Tuning a nanobody against a Coemansia GSKIP domain protein

The starting design was a nanobody that lay across a largely helical surface of its target, a GSKIP domain-containing protein from the fungus Coemansia.

Target sequence: MAGFTNGKDVEHEFALELQEHQYGIRSFTTPKVLRGQQHALQVESQLTLLDDVVVQVELDKRGYTMTSTSAAHLATYLNQPFEALTSLLLAISPEFQQAMHKNLQSKLAALARSQGEPSASDPSN

Starting nanobody: QVQLQESGGGLVQAGGSLRLSCAASGSISRFLFTGWYRQAPGKQRELLASIFGNGNTNYADSVKDRFTISRDNAKNTVYLQINSLKPEDTAVYYCNSLYDTGERTVRDYWGQGTQVTVSS

This is the structural model for those sequences.
């Protein structure tokens, strides 16, 4: 896991990843450095999943970790770091899986219309 | 870095079957997702079937009674069994996969494609 240089970089990384996954998340709070851990470079956000489960997620040098959940059945994933936000969401949210699948289909349809090709490959090809 | 290689295509008579393979190599921590797609000349690329790391599968209505997606975790390979082939199934077949590689951001990978040609 690459090290972080400051909390602002970690907040920006988390925010970018949340925005990239917004199609599969009901809402999220703005990522903020954890109180009292300024040199630990830990940033938190509260996510509301598509099934209305609420989770607390922290980003630090080990990756993304769910630190609390409103759903008892997710307890087995508590405090287990995931390298990427995608990996965490796929593990804890069946609704995110469905949303990701639909999002991929939408990208194929949009790309075909804009380029005249039915392709999901790199747009720069 | 991950590379995908499709194989198993070829020329087959209508009513025949093929098994396509999408083999992944490189630095892989975890399988997340594979979708199988096809594209005929002058047509849109379409998603046919998908499988997630937890084993959940999805199929396009046009193929759900003829195609089966599966995965061999030990080989990092996703298969697409395509049965009762019709001339309209003629296309280049592609896999698109997401793998956790230990990086903070997940990216998708595409294979080069494998040609399936169904003669009438």
């Amino acid at each position: 896991m690459a090290g972080f240089t400051n909390g602002k970089d970690v907040e920006h990384e988390f925010a970018l990843e949340l925005q990239e996954h917004q199609y599969g998340i009901r809402s999220f709070t703005t990522p903020k450095v954890l109180r009292g851990q300024q040199h630990a470079l830990q940033v938190e956000s509260q996510l509301t999943l598509l099934d209305d489960v609420v989770v607390q997620v922290e980003l630090d040098k080990r990756g993304y970790t769910m630190t609390s959940t409103s759903a008892a059945h997710l307890a087995t994933y508590l405090n287990q770091p995931f390298e990427a936000l995608t990996s965490l969401l796929l593990a804890i949210s069946p609704e995110f899986q469905q949303a990701m699948h639909k999002n991929l289909q939408s990208k194929l349809a949009a790309l075909a219309r804009s380029q005249g090709e039915p392709s999901a490959s790199d747009p720069s090809n | 870095q991950v590379q995908l290689q499709e194989s198993g295509g070829g020329l087959v008579q209508a009513g025949g079957s093929l098994r396509l393979s999408c083999a992944a190599s490189g630095s892989i921590s975890r399988f997340l997702f594979t979708g199988w797609y096809r594209q005929a000349p002058g047509k849109q690329r379409e998603l046919l079937a998908s499988i997630f790391g937890n084993g959940n599968t999805n199929y396009a209505d046009s193929v759900k009674d003829r195609f089966t997606i599966s995965r061999d975790n030990a080989k990092n390979t996703v298969y697409l069994q395509i049965n009762s082939l019709k001339p309209e199934d003629t296309a280049v077949y592609y896999c698109n996969s997401l793998y956790d590689t230990g990086e903070r951001t997940v990216r998708d990978y595409w294979g080069q494609g494998t040609q399936v040609t169904v003669s009438s």

The structures and binding effects described here all come from prediction, and none was measured. Residues are numbered sequentially along each chain, without an antibody numbering scheme.

The nanobody's CDR1 and CDR2 covered the target's S87, L90 and the helical stretch from Q97 to L104. Its framework continued along that helix to the target's L108 and A112, while CDR3 reached across to the target's E13. Each new design was built from the best design so far and compared with it.

The first design combined G102→R and R104→Y in CDR3. G102 had grazed the target's E83, while R104 formed a salt bridge with the target's E13 and lay against its L59 and Y64. The pair was predicted to destabilize the complex severely and was dropped. No reliable binding arrangement emerged. Losing the salt bridge is a plausible cause, though the bulk added at 102 could also matter.

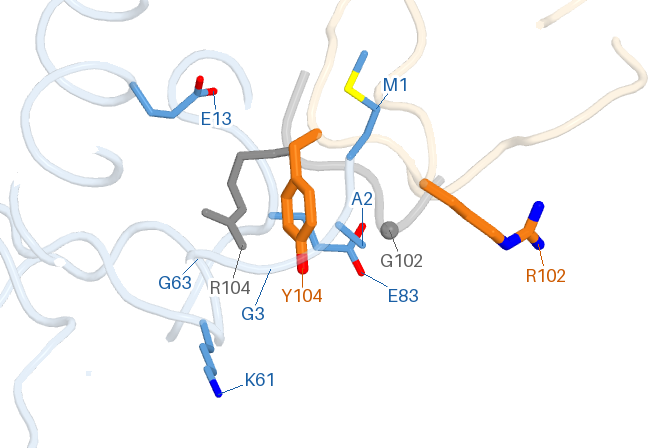
G102→R and R104→Y near the target's E13, K61 and E83, with old side chains in gray, new ones in orange and target residues in blue. In every panel, a dashed line is a polar contact in that particular model; the description keeps to bonds found in a majority of the models.

Next came L32→K in CDR1 and L98→I in CDR3. L32 had rested on the target's S87 and L90, and L98 on its M100. Together they were predicted to be harmful, and neither was kept. K32 held the same partners, but I98 only brushed the target's M100. A charge beside a hydrophobic patch or looser packing at 98 might be responsible.

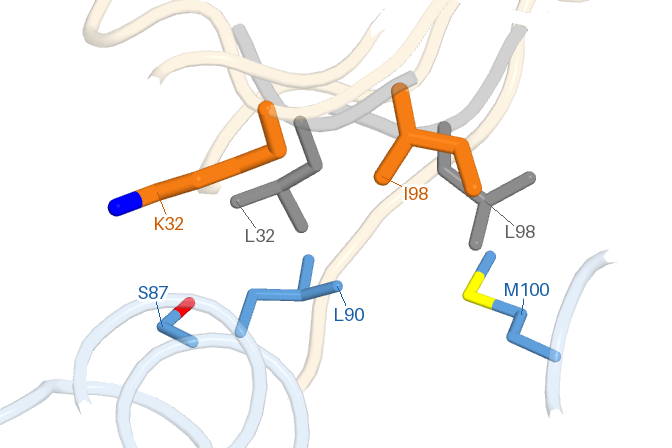
L32→K and L98→I with the target's S87, L90 and M100.

Another design joined L32→S with N54→Y and N56→H in CDR2. L32 sat on the target's S87 and L90, N54 skimmed its Q97, and N56 hydrogen-bonded to that glutamine. The prediction was strongly destabilizing, so the set was discarded. With no dependable model of the complex, lost packing at 32 could not be separated from crowding around the glutamine.

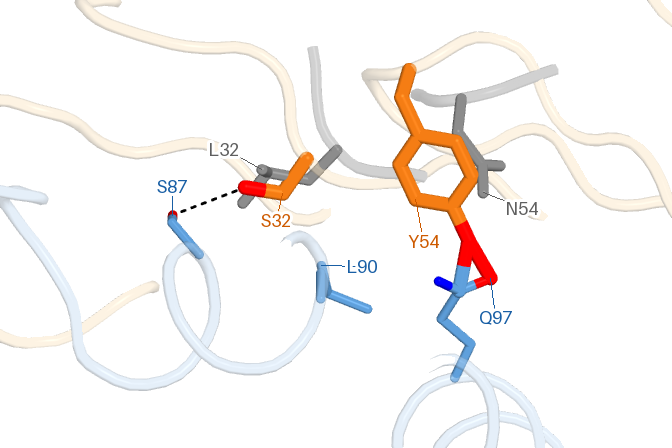
L32→S and N54→Y with the target's S87, L90 and Q97.

L32→I was then tried with T105→I and V106→P. Alongside L32's contacts with the target's S87 and L90, T105 had lightly touched its E17 and V106 had leaned on its T86. This combination was predicted to be very harmful and was left behind. Its placement was uncertain. Proline may have distorted CDR3, but any of the three could have contributed.

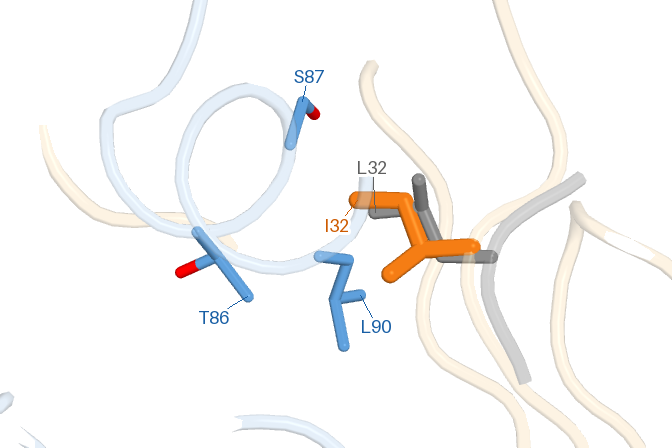
L32→I with the target's T86, S87 and L90.

F33→M replaced a CDR1 ring that touched the target's M100 and L104. It was predicted to stabilize the complex, and this became the best design so far. M33 retained only the target's L104, which the nanobody's L47 now reached too. The nanobody's E103 and R104 gained backbone hydrogen bonds with the target's E83, although R30 lost the target's F82 and R104 its L59. Flexible methionine perhaps let the surfaces settle together more easily than a rigid ring did.

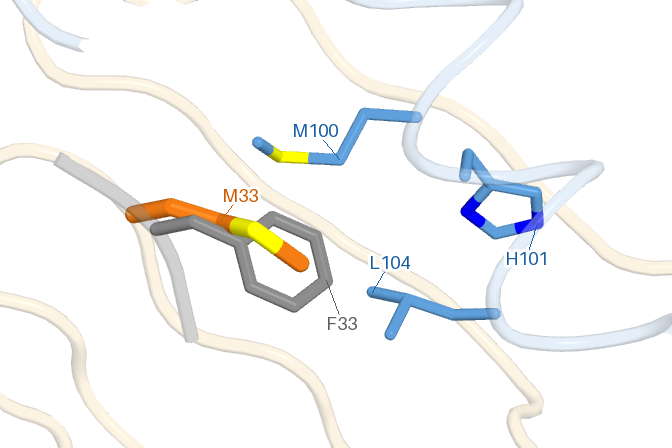
F33→M with the target's M100, H101 and L104.

On that background, S50→R changed a CDR2 serine that hydrogen-bonded to the target's H101. The predicted harm was large, and serine stayed. The variant could not be placed convincingly, suggesting too little room for arginine against the helix.

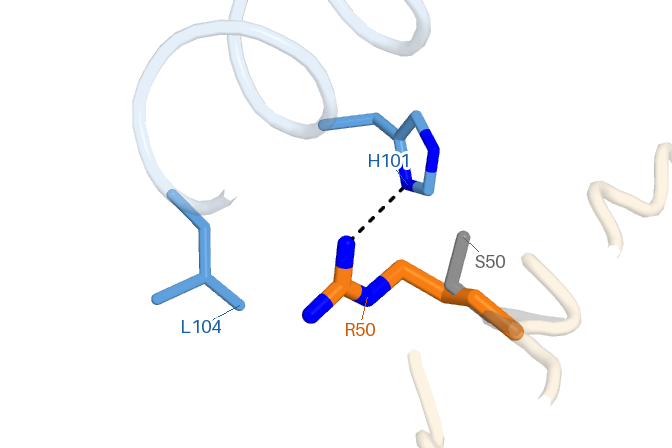
S50→R with the target's H101 and L104.

F52→S and E103→R followed. F52 had lain against the target's L90 and Q97, and E103 made a backbone hydrogen bond to its E83. These substitutions were predicted to destabilize the complex greatly and were rejected. S52 hardly reached the ring's former partners, and R103 met the target's M1. The nanobody's N54 and N56 lost their hydrogen bonds to the target's Q97, and M33 slipped off its L104. The ring may have supported this whole region.

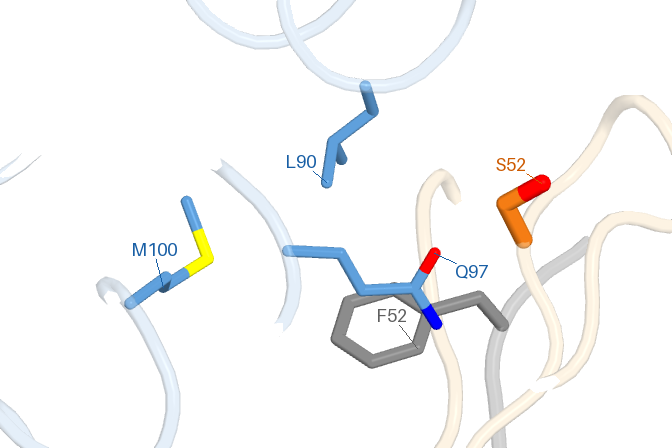
F52→S with the target's L90, Q97 and M100.

F52→H, on its own, put a different ring where phenylalanine met the target's L90 and Q97. It was predicted to be highly harmful, so F52 remained. No trustworthy complex was obtained. Like serine, histidine is smaller and more polar than phenylalanine, and probably covers the target's leucine poorly.

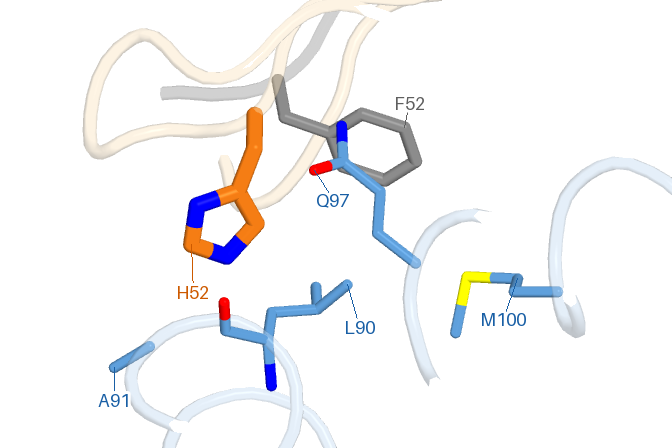
F52→H with the target's L90, A91, Q97 and M100.

D100→R reversed the charge of a CDR3 residue that hydrogen-bonded to the target's S87 but sat near its similarly negative E83. Strong destabilization was predicted, and the substitution was dropped. The binding arrangement became uncertain. Charge alone would have favored arginine, so its length may have been the obstacle.

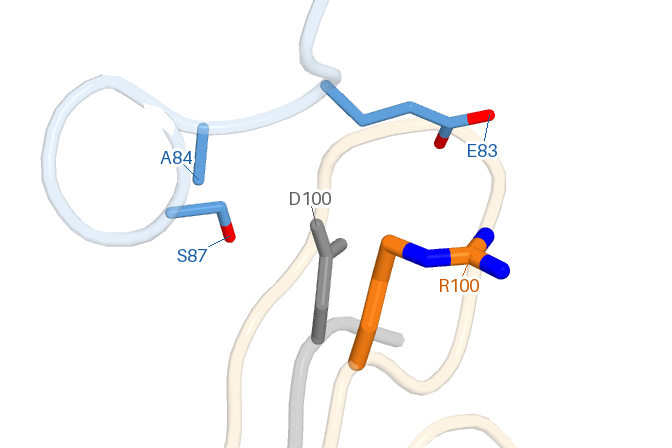
D100→R, laid onto the earlier design's pose, with the target's E83, A84 and S87.

The next design paired N54→D with E103→R. N54 had a hydrogen bond to the target's Q97, and E103 a backbone one to its E83. The pair was predicted to be harmless but no real gain, and was not adopted. D54 preserved its bond, as aspartate can also accept one from glutamine, while R103 only grazed the target's E83. This points toward F52→S as the likelier problem in the earlier pairing with E103→R.

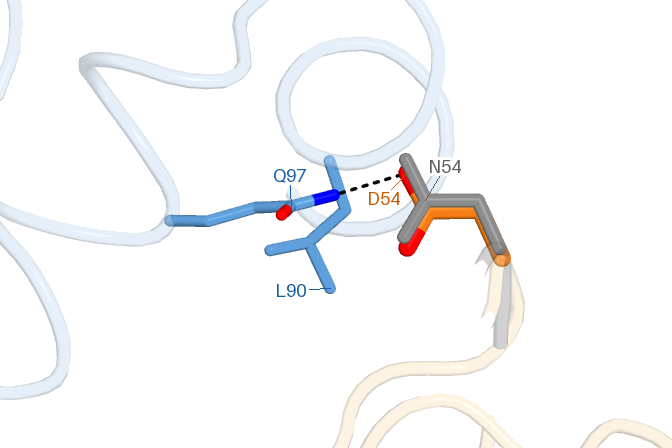
N54→D with the target's L90 and Q97.

L32→Y altered only the leucine on the target's S87 and L90. It was predicted to destabilize the complex badly, and leucine was retained. No credible placement was found. The site may need leucine's particular shape, leaving little space for a large polar ring.

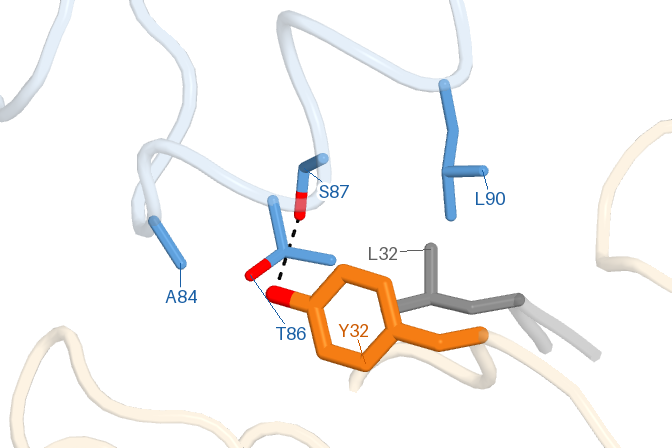
L32→Y with the target's A84, T86, S87 and L90.

L32→I and D100→R were then combined, changing both the leucine on the target's S87 and L90 and the aspartate bonded to its S87. The design was predicted to be very harmful and was set aside. The complex again could not be modelled reliably. D100→R had done this alone, so little could be learned about isoleucine.

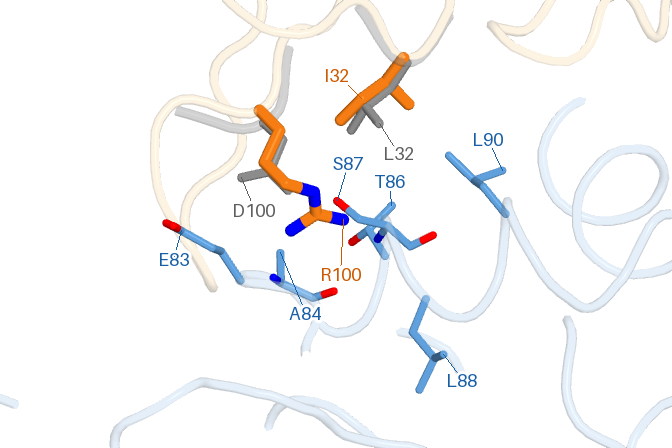
L32→I and D100→R, laid onto the earlier design's pose, with the target's E83, T86, S87 and L90.

F52→S returned with G102→N and R104→V. F52 covered the target's L90 and Q97, and G102 brushed its E83. R104 touched the target's M1, F4, Y64 and E83 and formed the salt bridge to its E13. The three were predicted to be severely destabilizing, and none was kept. There was no convincing arrangement to inspect, but removing the ring and the salt bridge together probably weakened separate anchors.

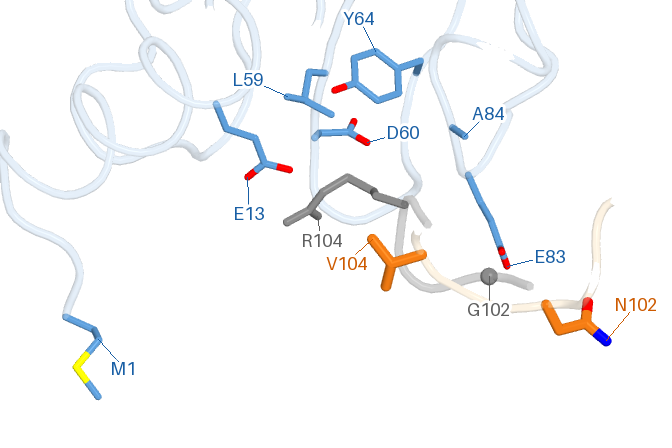
G102→N and R104→V with the target's M1, E13, Y64 and E83.

G53→S and N58→L both lay in CDR2. G53 had no lasting contact, while N58 rested against the target's Q98 and H101. The pair was predicted to be helpful and joined M33 in the best design so far. S53 still had no regular partner, L58 kept the same neighbors, and the nanobody's E103 lost its backbone bond to the target's E83. These contacts do not explain the gain, though leucine might cover the histidine better or serine might steady the loop.

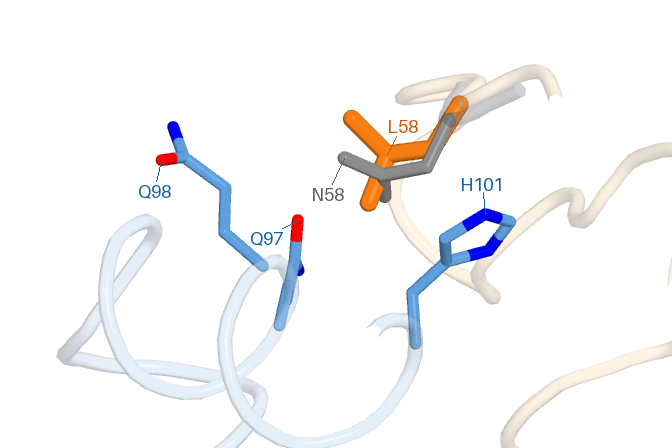
N58→L with the target's Q97, Q98 and H101.

To this were added N54→D, L98→F and Y99→V. N54 hydrogen-bonded to the target's Q97, L98 touched its M100, and Y99 had no consistent partner. The set was predicted to stabilize the complex, and all three were carried forward. D54 kept its bond, V99 stayed clear of the target, and F98 spanned the target's M100 and L104. The nanobody's L32 also took over from V106 against the target's T86. Wider hydrophobic coverage by F98 is an appealing explanation, but it was never tested alone.

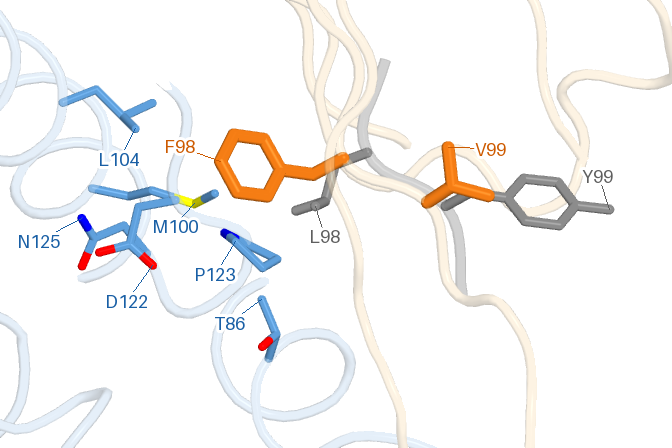
L98→F and Y99→V with the target's T86, M100 and L104.

D100→L removed the negative charge near the target's E83. Its predicted effect was roughly neutral, and aspartate was kept. L100 settled against that glutamate and the nanobody shifted position, perhaps offsetting any relief from repulsion. Unlike arginine, this shorter, uncharged side chain apparently could be accommodated.

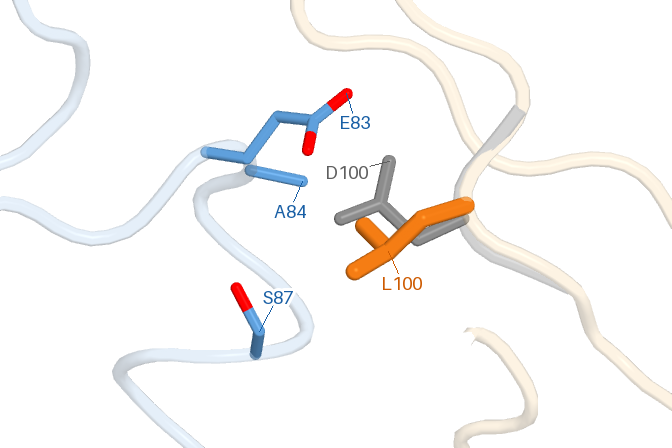
D100→L with the target's E83, A84 and S87.

The best design overall carried F33→M, G53→S, N54→D, N58→L, L98→F and Y99→V. It was predicted to form a much more stable complex than the starting nanobody, with a confidently modelled interface.

Final nanobody: QVQLQESGGGLVQAGGSLRLSCAASGSISRFLMTGWYRQAPGKQRELLASIFSDGNTLYADSVKDRFTISRDNAKNTVYLQINSLKPEDTAVYYCNSFVDTGERTVRDYWGQGTQVTVSS

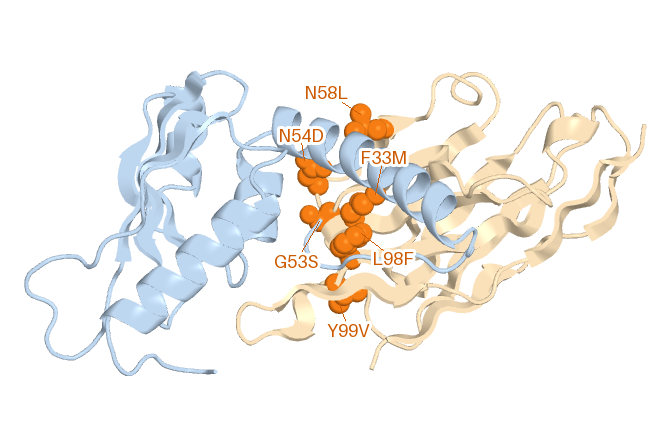
The whole final complex, with the target in pale blue, the nanobody in pale orange and side chains that differ from the start as orange spheres.

For this target, the predictions favor well-fitted hydrophobic side chains bordered by polar contacts. On the nanobody, that means leucine at 32 and phenylalanine at 52 over the target's L90, and methionine at 33 against its L104. Phenylalanine at 98 and leucine at 58 also appear suitable, though each arrived with other substitutions. Framework residues Y37, Q44 and L47 extend the contact along the target's helix.

Among the polar contacts, the predictions favor a small serine at 50 for the target's H101, asparagine or aspartate at 54 and asparagine at 56 for its Q97, and arginine at 104 for its E13, although 56 and 104 were never changed alone. They argue against arginine at 50 or 100, tyrosine at 32, and smaller polar residues at 52.